Client: The target is an SHSP domain-containing protein from Hadarchaeum, possibly just one domain of it: MVKLPMVAPEICAHYHSGQRYEIHVKLPMVKKENIELSFSKKGFCIKAPRDDVVFATCYKLELPVDTNRIKTKYYDVEGLLEIIAPLLKPVKTKRIPIE

The starting design is a 94-residue minibinder: QLLLNLGFGELVERKDGVVEFRNIPPEGEPVTEEEAEELLDELIEEYEVDEDDEDLVLLRNFIKSIISDYDSEAARRLARSNIAGFRRVLAARQ

Co-folded model of the target and the binder:
Amino acid sequence: MVKLPMVAPEICAHYHSGQRYEIHVKLPMVKKENIELSFSKKGFCIKAPRDDVVFATCYKLELPVDTNRIKTKYYDVEGLLEIIAPLLKPVKTKRIPIE
Amino acid sequence: QLLLNLGFGELVERKDGVVEFRNIPPEGEPVTEEEAEELLDELIEEYEVDEDDEDLVLLRNFIKSIISDYDSEAARRLARSNIAGFRRVLAARQ
């Protein structure tokens, strides 16, 4: 019996102006129902089996996210998992008036 | 802000600030579930990690899941790689 290889999926992350992480995970030919995604405030793990391979790993985030507001969308034709994870404390700035 | 892979792979930063990850196969000796728990217990004691630390809980659950579901040399090597990554996270907290 051939055991399935385990690989980390290709991932791309964009940090949006102190507001959120926008994370794209490439899971080609993975069925949506087979994706297991778990978050802590500063990390996440994914496990996504396919017939011939298992995509699996964990990641650490530098900034804590609000796990209650994470949104996901899976584009099954492309095999792309989109994760929007807002920061727990979004960066705020003040405009300082010149007098 | 940088996404840190706990397991294996290489992060490649592009000029637009986007961080990309390249897959590198896991190396090192495979661990059993029991050996993984022993390694985690050592890290918990060494770095005084709380048992309810969210990163610890997340990692422990992940390791149990991959070994339980796939129990293979690859899954056991992945577990070791993620524990080693967690050690680096703990060291950076100091």

What is the site like?

Consultant: It comprises target strands around I11 to Y15, S38 to K47 and V54 to L61, plus the loop carrying M6. The binder pairs strands with it and lays helices against it. All structures and binding effects here are computed, not measured.

Client: What does the binder mutation D69Q do? D69 forms a salt bridge with the target's K47 but sits near its like-charged E36.

Consultant: The mutant is strongly disfavored by the calculation, with no reliable pose. Attraction to K47 probably matters more than repulsion from E36.

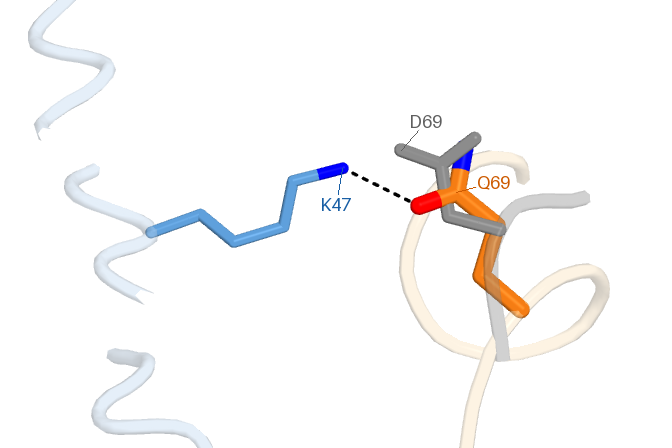
D69Q beside K47, with the old side chain gray, the new one orange and target residues blue. Only one of the repeated predictions is pictured each time, with dashes for its possible hydrogen bonds; the description keeps to bonds found in a majority of the models.

Client: How about F21W with I66K? Strand residue F21 touches the target's A8 and pairs backbones with I11; helical I66 rests on its M6.

Consultant: Predicted binding is far weaker, and the placement is uncertain. A charge beside greasy M6 could be costly, but the mutations aren't separated.

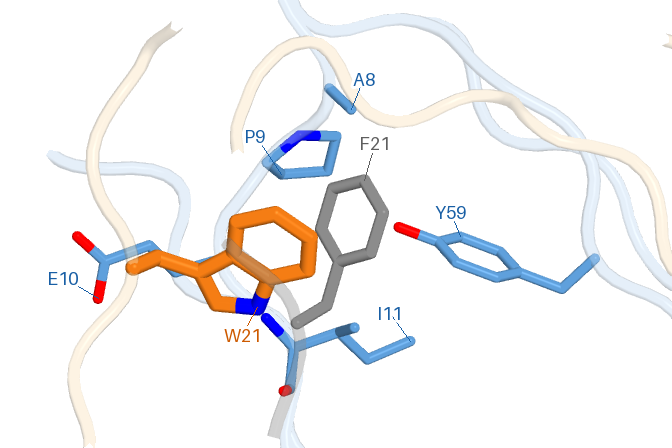
F21W overlaid on the parent's pose, near target A8, I11 and Y59.

Client: And F62Y? From the second helix, F62 presses against target C45, A56, T57 and C58.

Consultant: It underperforms badly in silico, yielding no dependable complex. This largely nonpolar patch may have neither room nor a partner for the added hydroxyl.

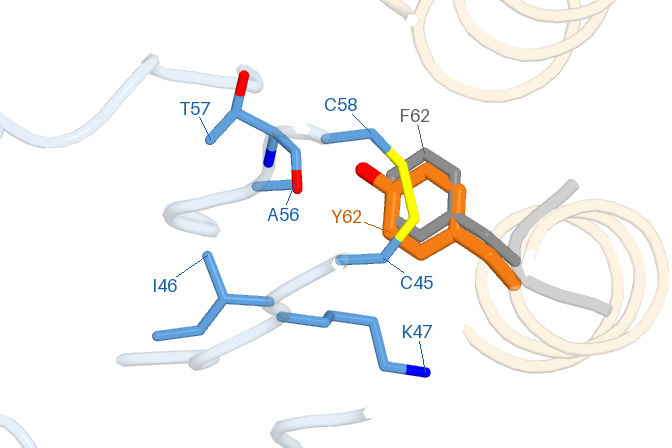
F62Y among target C45, A56, T57 and C58.

Client: What about E20R, in the third strand? E20 only grazes target I11 and C12.

Consultant: The modelled interaction gets stronger. R20 forms a salt bridge with target E10 and lies against C12, although F21 loses A8. Opposite charges plausibly explain the gain, and this becomes the parent.

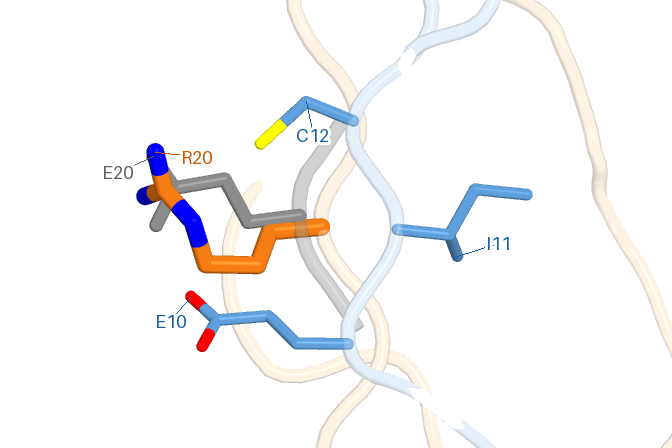
E20R beside target E10, I11 and C12.

Client: Take V19L with E54A. V19 pairs backbones with target A13, while helical E54 makes a salt bridge and a hydrogen bond with target K41.

Consultant: This mutant is predicted to bind more weakly. L19 keeps the pairing, but A54 merely brushes target S40, and L78 loses target M6. Losing K41 is a likely cost, though V19L may contribute.

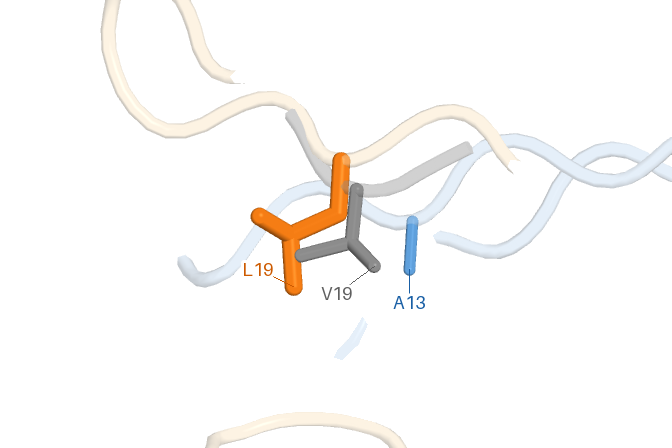
V19L next to target A13.

Client: What of F62H with L78E? F62 covers the target's C45 patch, and third-helix L78 touches its M6 and A56.

Consultant: The calculation heavily disfavors the pair. H62 retains only C45 and C58, E78 makes glancing contacts, and N82 loses its hydrogen bond to target C58. Both mutations bring polarity to a greasy surface, so either could be responsible.

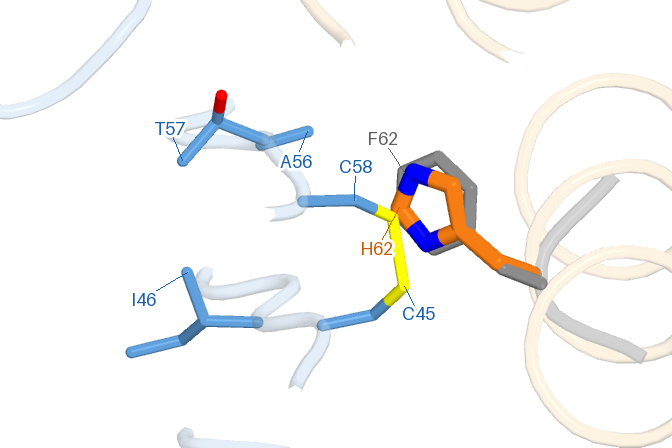
F62H with target C45, A56, T57 and C58.

Client: And L78E with F21D, replacing residues that touch target M6 and A56, and I11, respectively?

Consultant: The modelled interaction gets much weaker. E78 touches M6 and hydrogen-bonds to T57, but backbone pairing with target I11 and A13 disappears. The strand appears to loosen, although neither mutation can take sole blame.

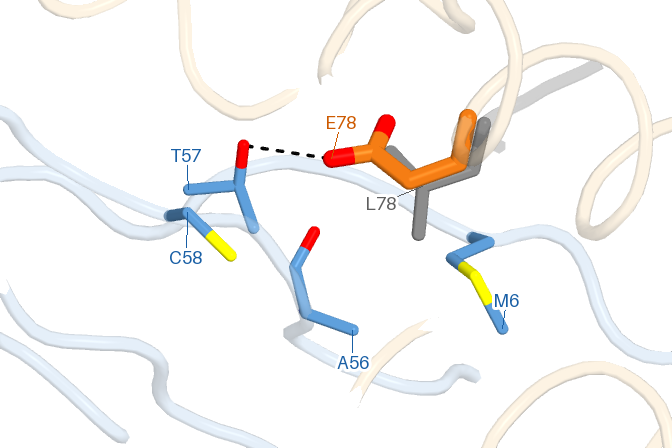
L78E near target M6, A56, T57 and C58.

Client: What about the loop mutations F8Y and I24A? In this parent F8 has no consistent contact, and I24 just brushes target A8.

Consultant: Together they outperform the parent in silico and are carried forward. A24 gains a backbone hydrogen bond with A8, while Y8 hardly touches the target. A smaller side chain may let the loop approach, but that isn't isolated.

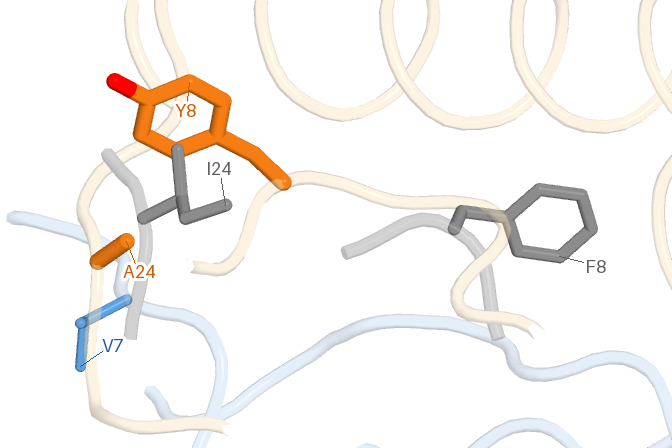
F8Y and I24A near target V7, with the old binder overlaid on the new pose.

Client: Now F21W with P26A? F21 pairs with target I11, and loop residue P26 rests on target M6.

Consultant: This mutant is predicted to bind more tightly and becomes the parent. W21 keeps I11, and A26 forms a backbone hydrogen bond with M6, plausibly using the amide hydrogen that proline lacks. Tryptophan's acceptability here casts suspicion on I66K earlier, though the parent differed.

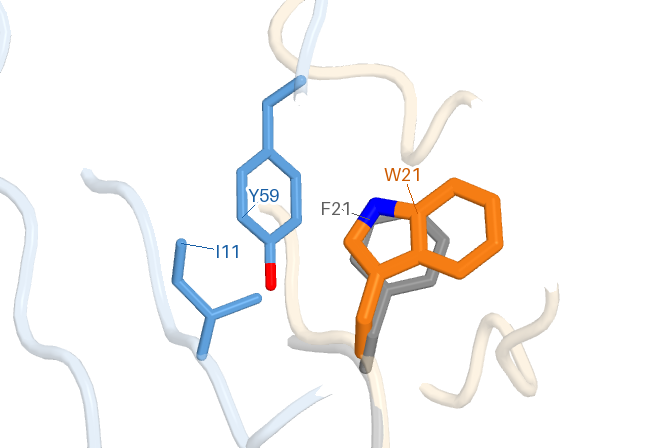
F21W beside target I11 and Y59.

Client: How do R20E and Y70F fare? R20 bridges to target E10; helical Y70 contacts target M6, K47 and V54.

Consultant: They are strongly disfavored by the calculation, and no trustworthy pose emerges. Restoring an acid beside E10 is a plausible cause, but this mutant cannot clear Y70F.

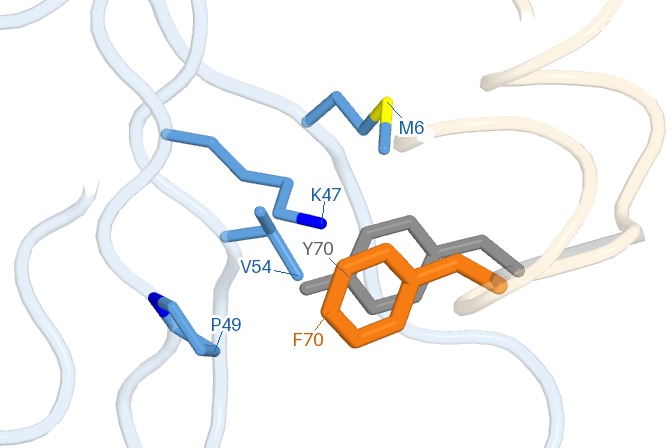
Y70F among target M6, K47, P49 and V54.

Client: And L78I, where leucine touches target M6 and A56?

Consultant: The modelled interaction weakens. I78 keeps M6 but loses A56, and N5 loses its hydrogen bond to target T57. Shape seems to matter as well as greasiness, since isoleucine branches closer to the backbone.

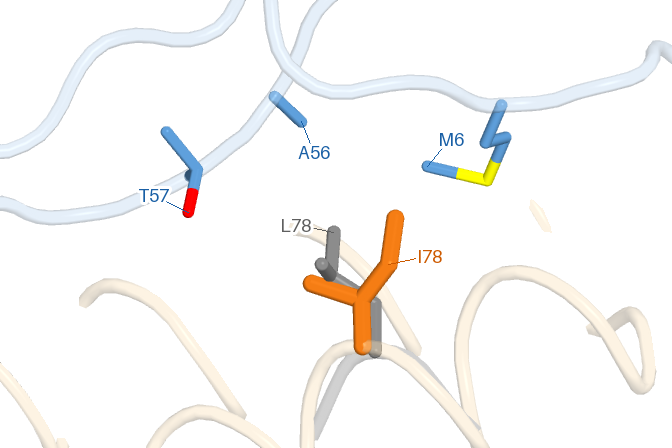
L78I near target M6, A56 and T57.

Client: What does W21N do? W21 lies against target I11 and pairs with its backbone.

Consultant: Predicted binding is about unchanged, so W21 stays. N21 makes only fleeting contacts, and binder G17 loses its pairing with target Y15. The contacts don't explain this tolerance, but a ring is apparently dispensable here.

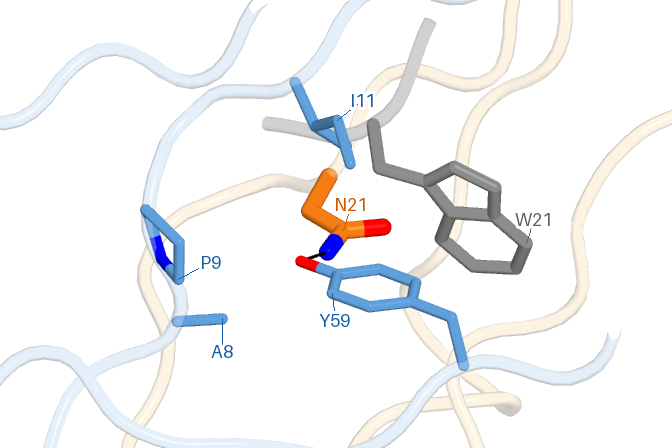
W21N near target A8, P9, I11 and Y59.

Client: What about Y8P? Y8 scarcely reaches target A8.

Consultant: It is favored by the calculation and becomes the parent. P8 is equally remote, and A24's hydrogen bond to A8 disappears, so contacts offer no explanation. Proline might stiffen the loop helpfully.

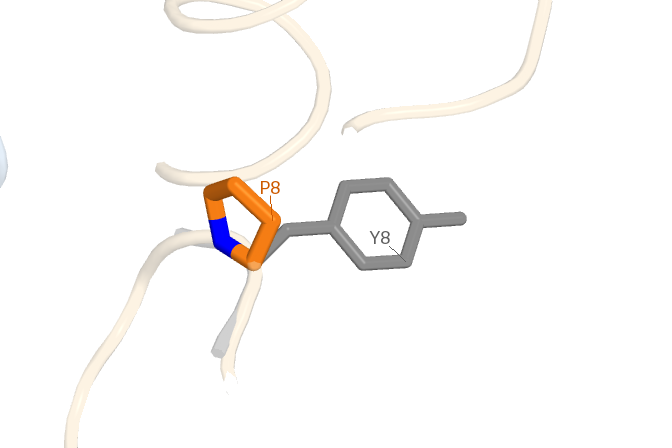
Y8P, with no target residue close enough to draw.

Client: And V18E, at a strand position resting on target H14?

Consultant: It performs about equally in silico and isn't adopted. E18 touches target C12 instead, suggesting a position that accepts different chemistries.

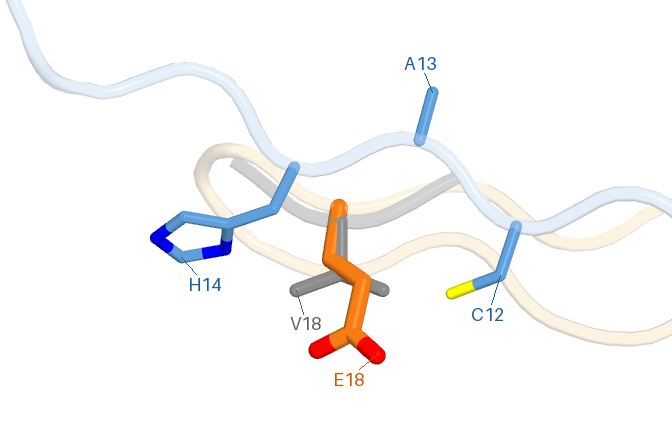
V18E beside target C12, A13 and H14.

Client: Consider L2N with Y70F. Loop residue L2 touches target Y15 and hydrogen-bonds through its backbone to target Y21 and E62; Y70 contacts M6, K47 and V54.

Consultant: The modelled interaction holds steady, and the parent stays. N2 keeps only E62, while F70 retains tyrosine's contacts and adds target P49. The hydroxyl looks dispensable, pointing toward R20E in the earlier pairing.

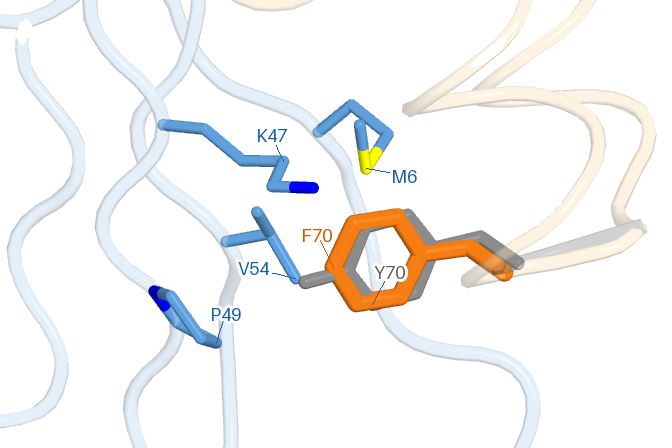
Y70F surrounded by target M6, K47, P49 and V54.

Client: What of L2F, replacing the same leucine beside target Y15, Y21 and E62?

Consultant: The calculation has no clear preference, so L2 remains. F2 also keeps just the E62 bond, which as a backbone contact probably asks little of the side chain.

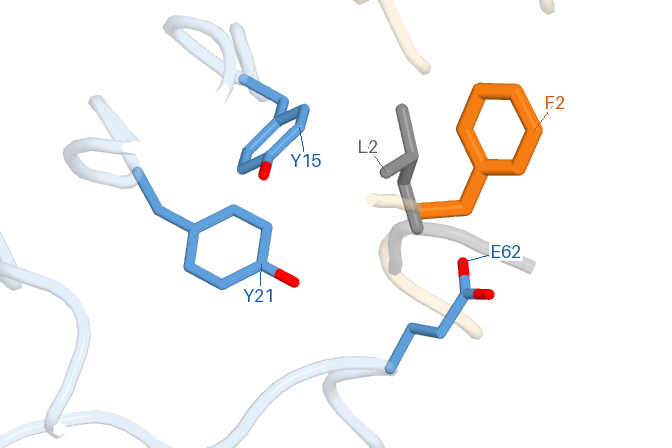
L2F near target Y15, Y21 and E62.

Client: And the helix mutations D55K and N82Q? D55 hydrogen-bonds to target S40, touches K42 and forms a salt bridge with K60; N82 hydrogen-bonds to target T57 and C58.

Consultant: The mutant is predicted to bind more weakly. Q82 preserves its hydrogen bonds, whereas K55 retains only K42. A positive charge among lysines is the likelier problem, though it isn't tested alone.

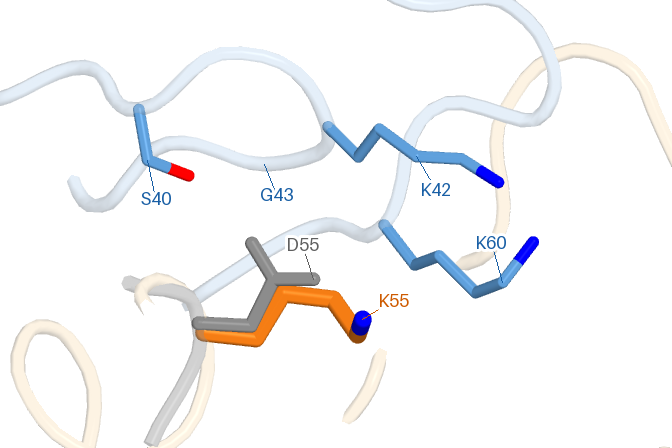
D55K among target S40, K42, G43 and K60.

Client: Which design comes out best overall?

Consultant: The Y8P mutant, carrying F8P, E20R, F21W, I24A and P26A relative to the start. It is predicted to bind far more tightly than the starting design, with a confidently modelled interface: QLLLNLGPGELVERKDGVVRWRNAPAEGEPVTEEEAEELLDELIEEYEVDEDDEDLVLLRNFIKSIISDYDSEAARRLARSNIAGFRRVLAARQ

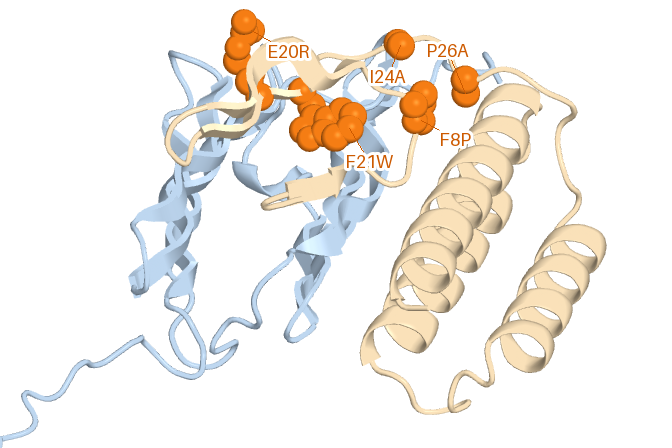
The final complex, with target pale blue, binder pale orange and side chains that differ from the start as orange spheres.

Client: So what does this target want from a binder?

Consultant: The predictions favor a nonpolar center: phenylalanine at binder position 62 over the target's C45 and C58, leucine at 78 against M6 and A56, and probably a greasy residue at 66 and an aromatic at 70. Binder L3 and L58 also make broad contacts, though neither is varied. Backbone pairing runs from binder L4 and L6 to target K60 and C58, and from G17, V19 and W21 to target Y15, A13 and I11.

Around that center, they favor complementary charges: arginine at 20 for target E10, aspartate at 69 for K47 and, less certainly, acids at 54 and 55 for K41 and K60. Proline at 8 is favored, and the alanines at 24 and 26 arrive in favored pairs. Positions 2 and 18 look tolerant, and 21 accepts phenylalanine, tryptophan or asparagine. The predictions argue against polar groups in the center, isoleucine at 78, and removing or reversing those charges.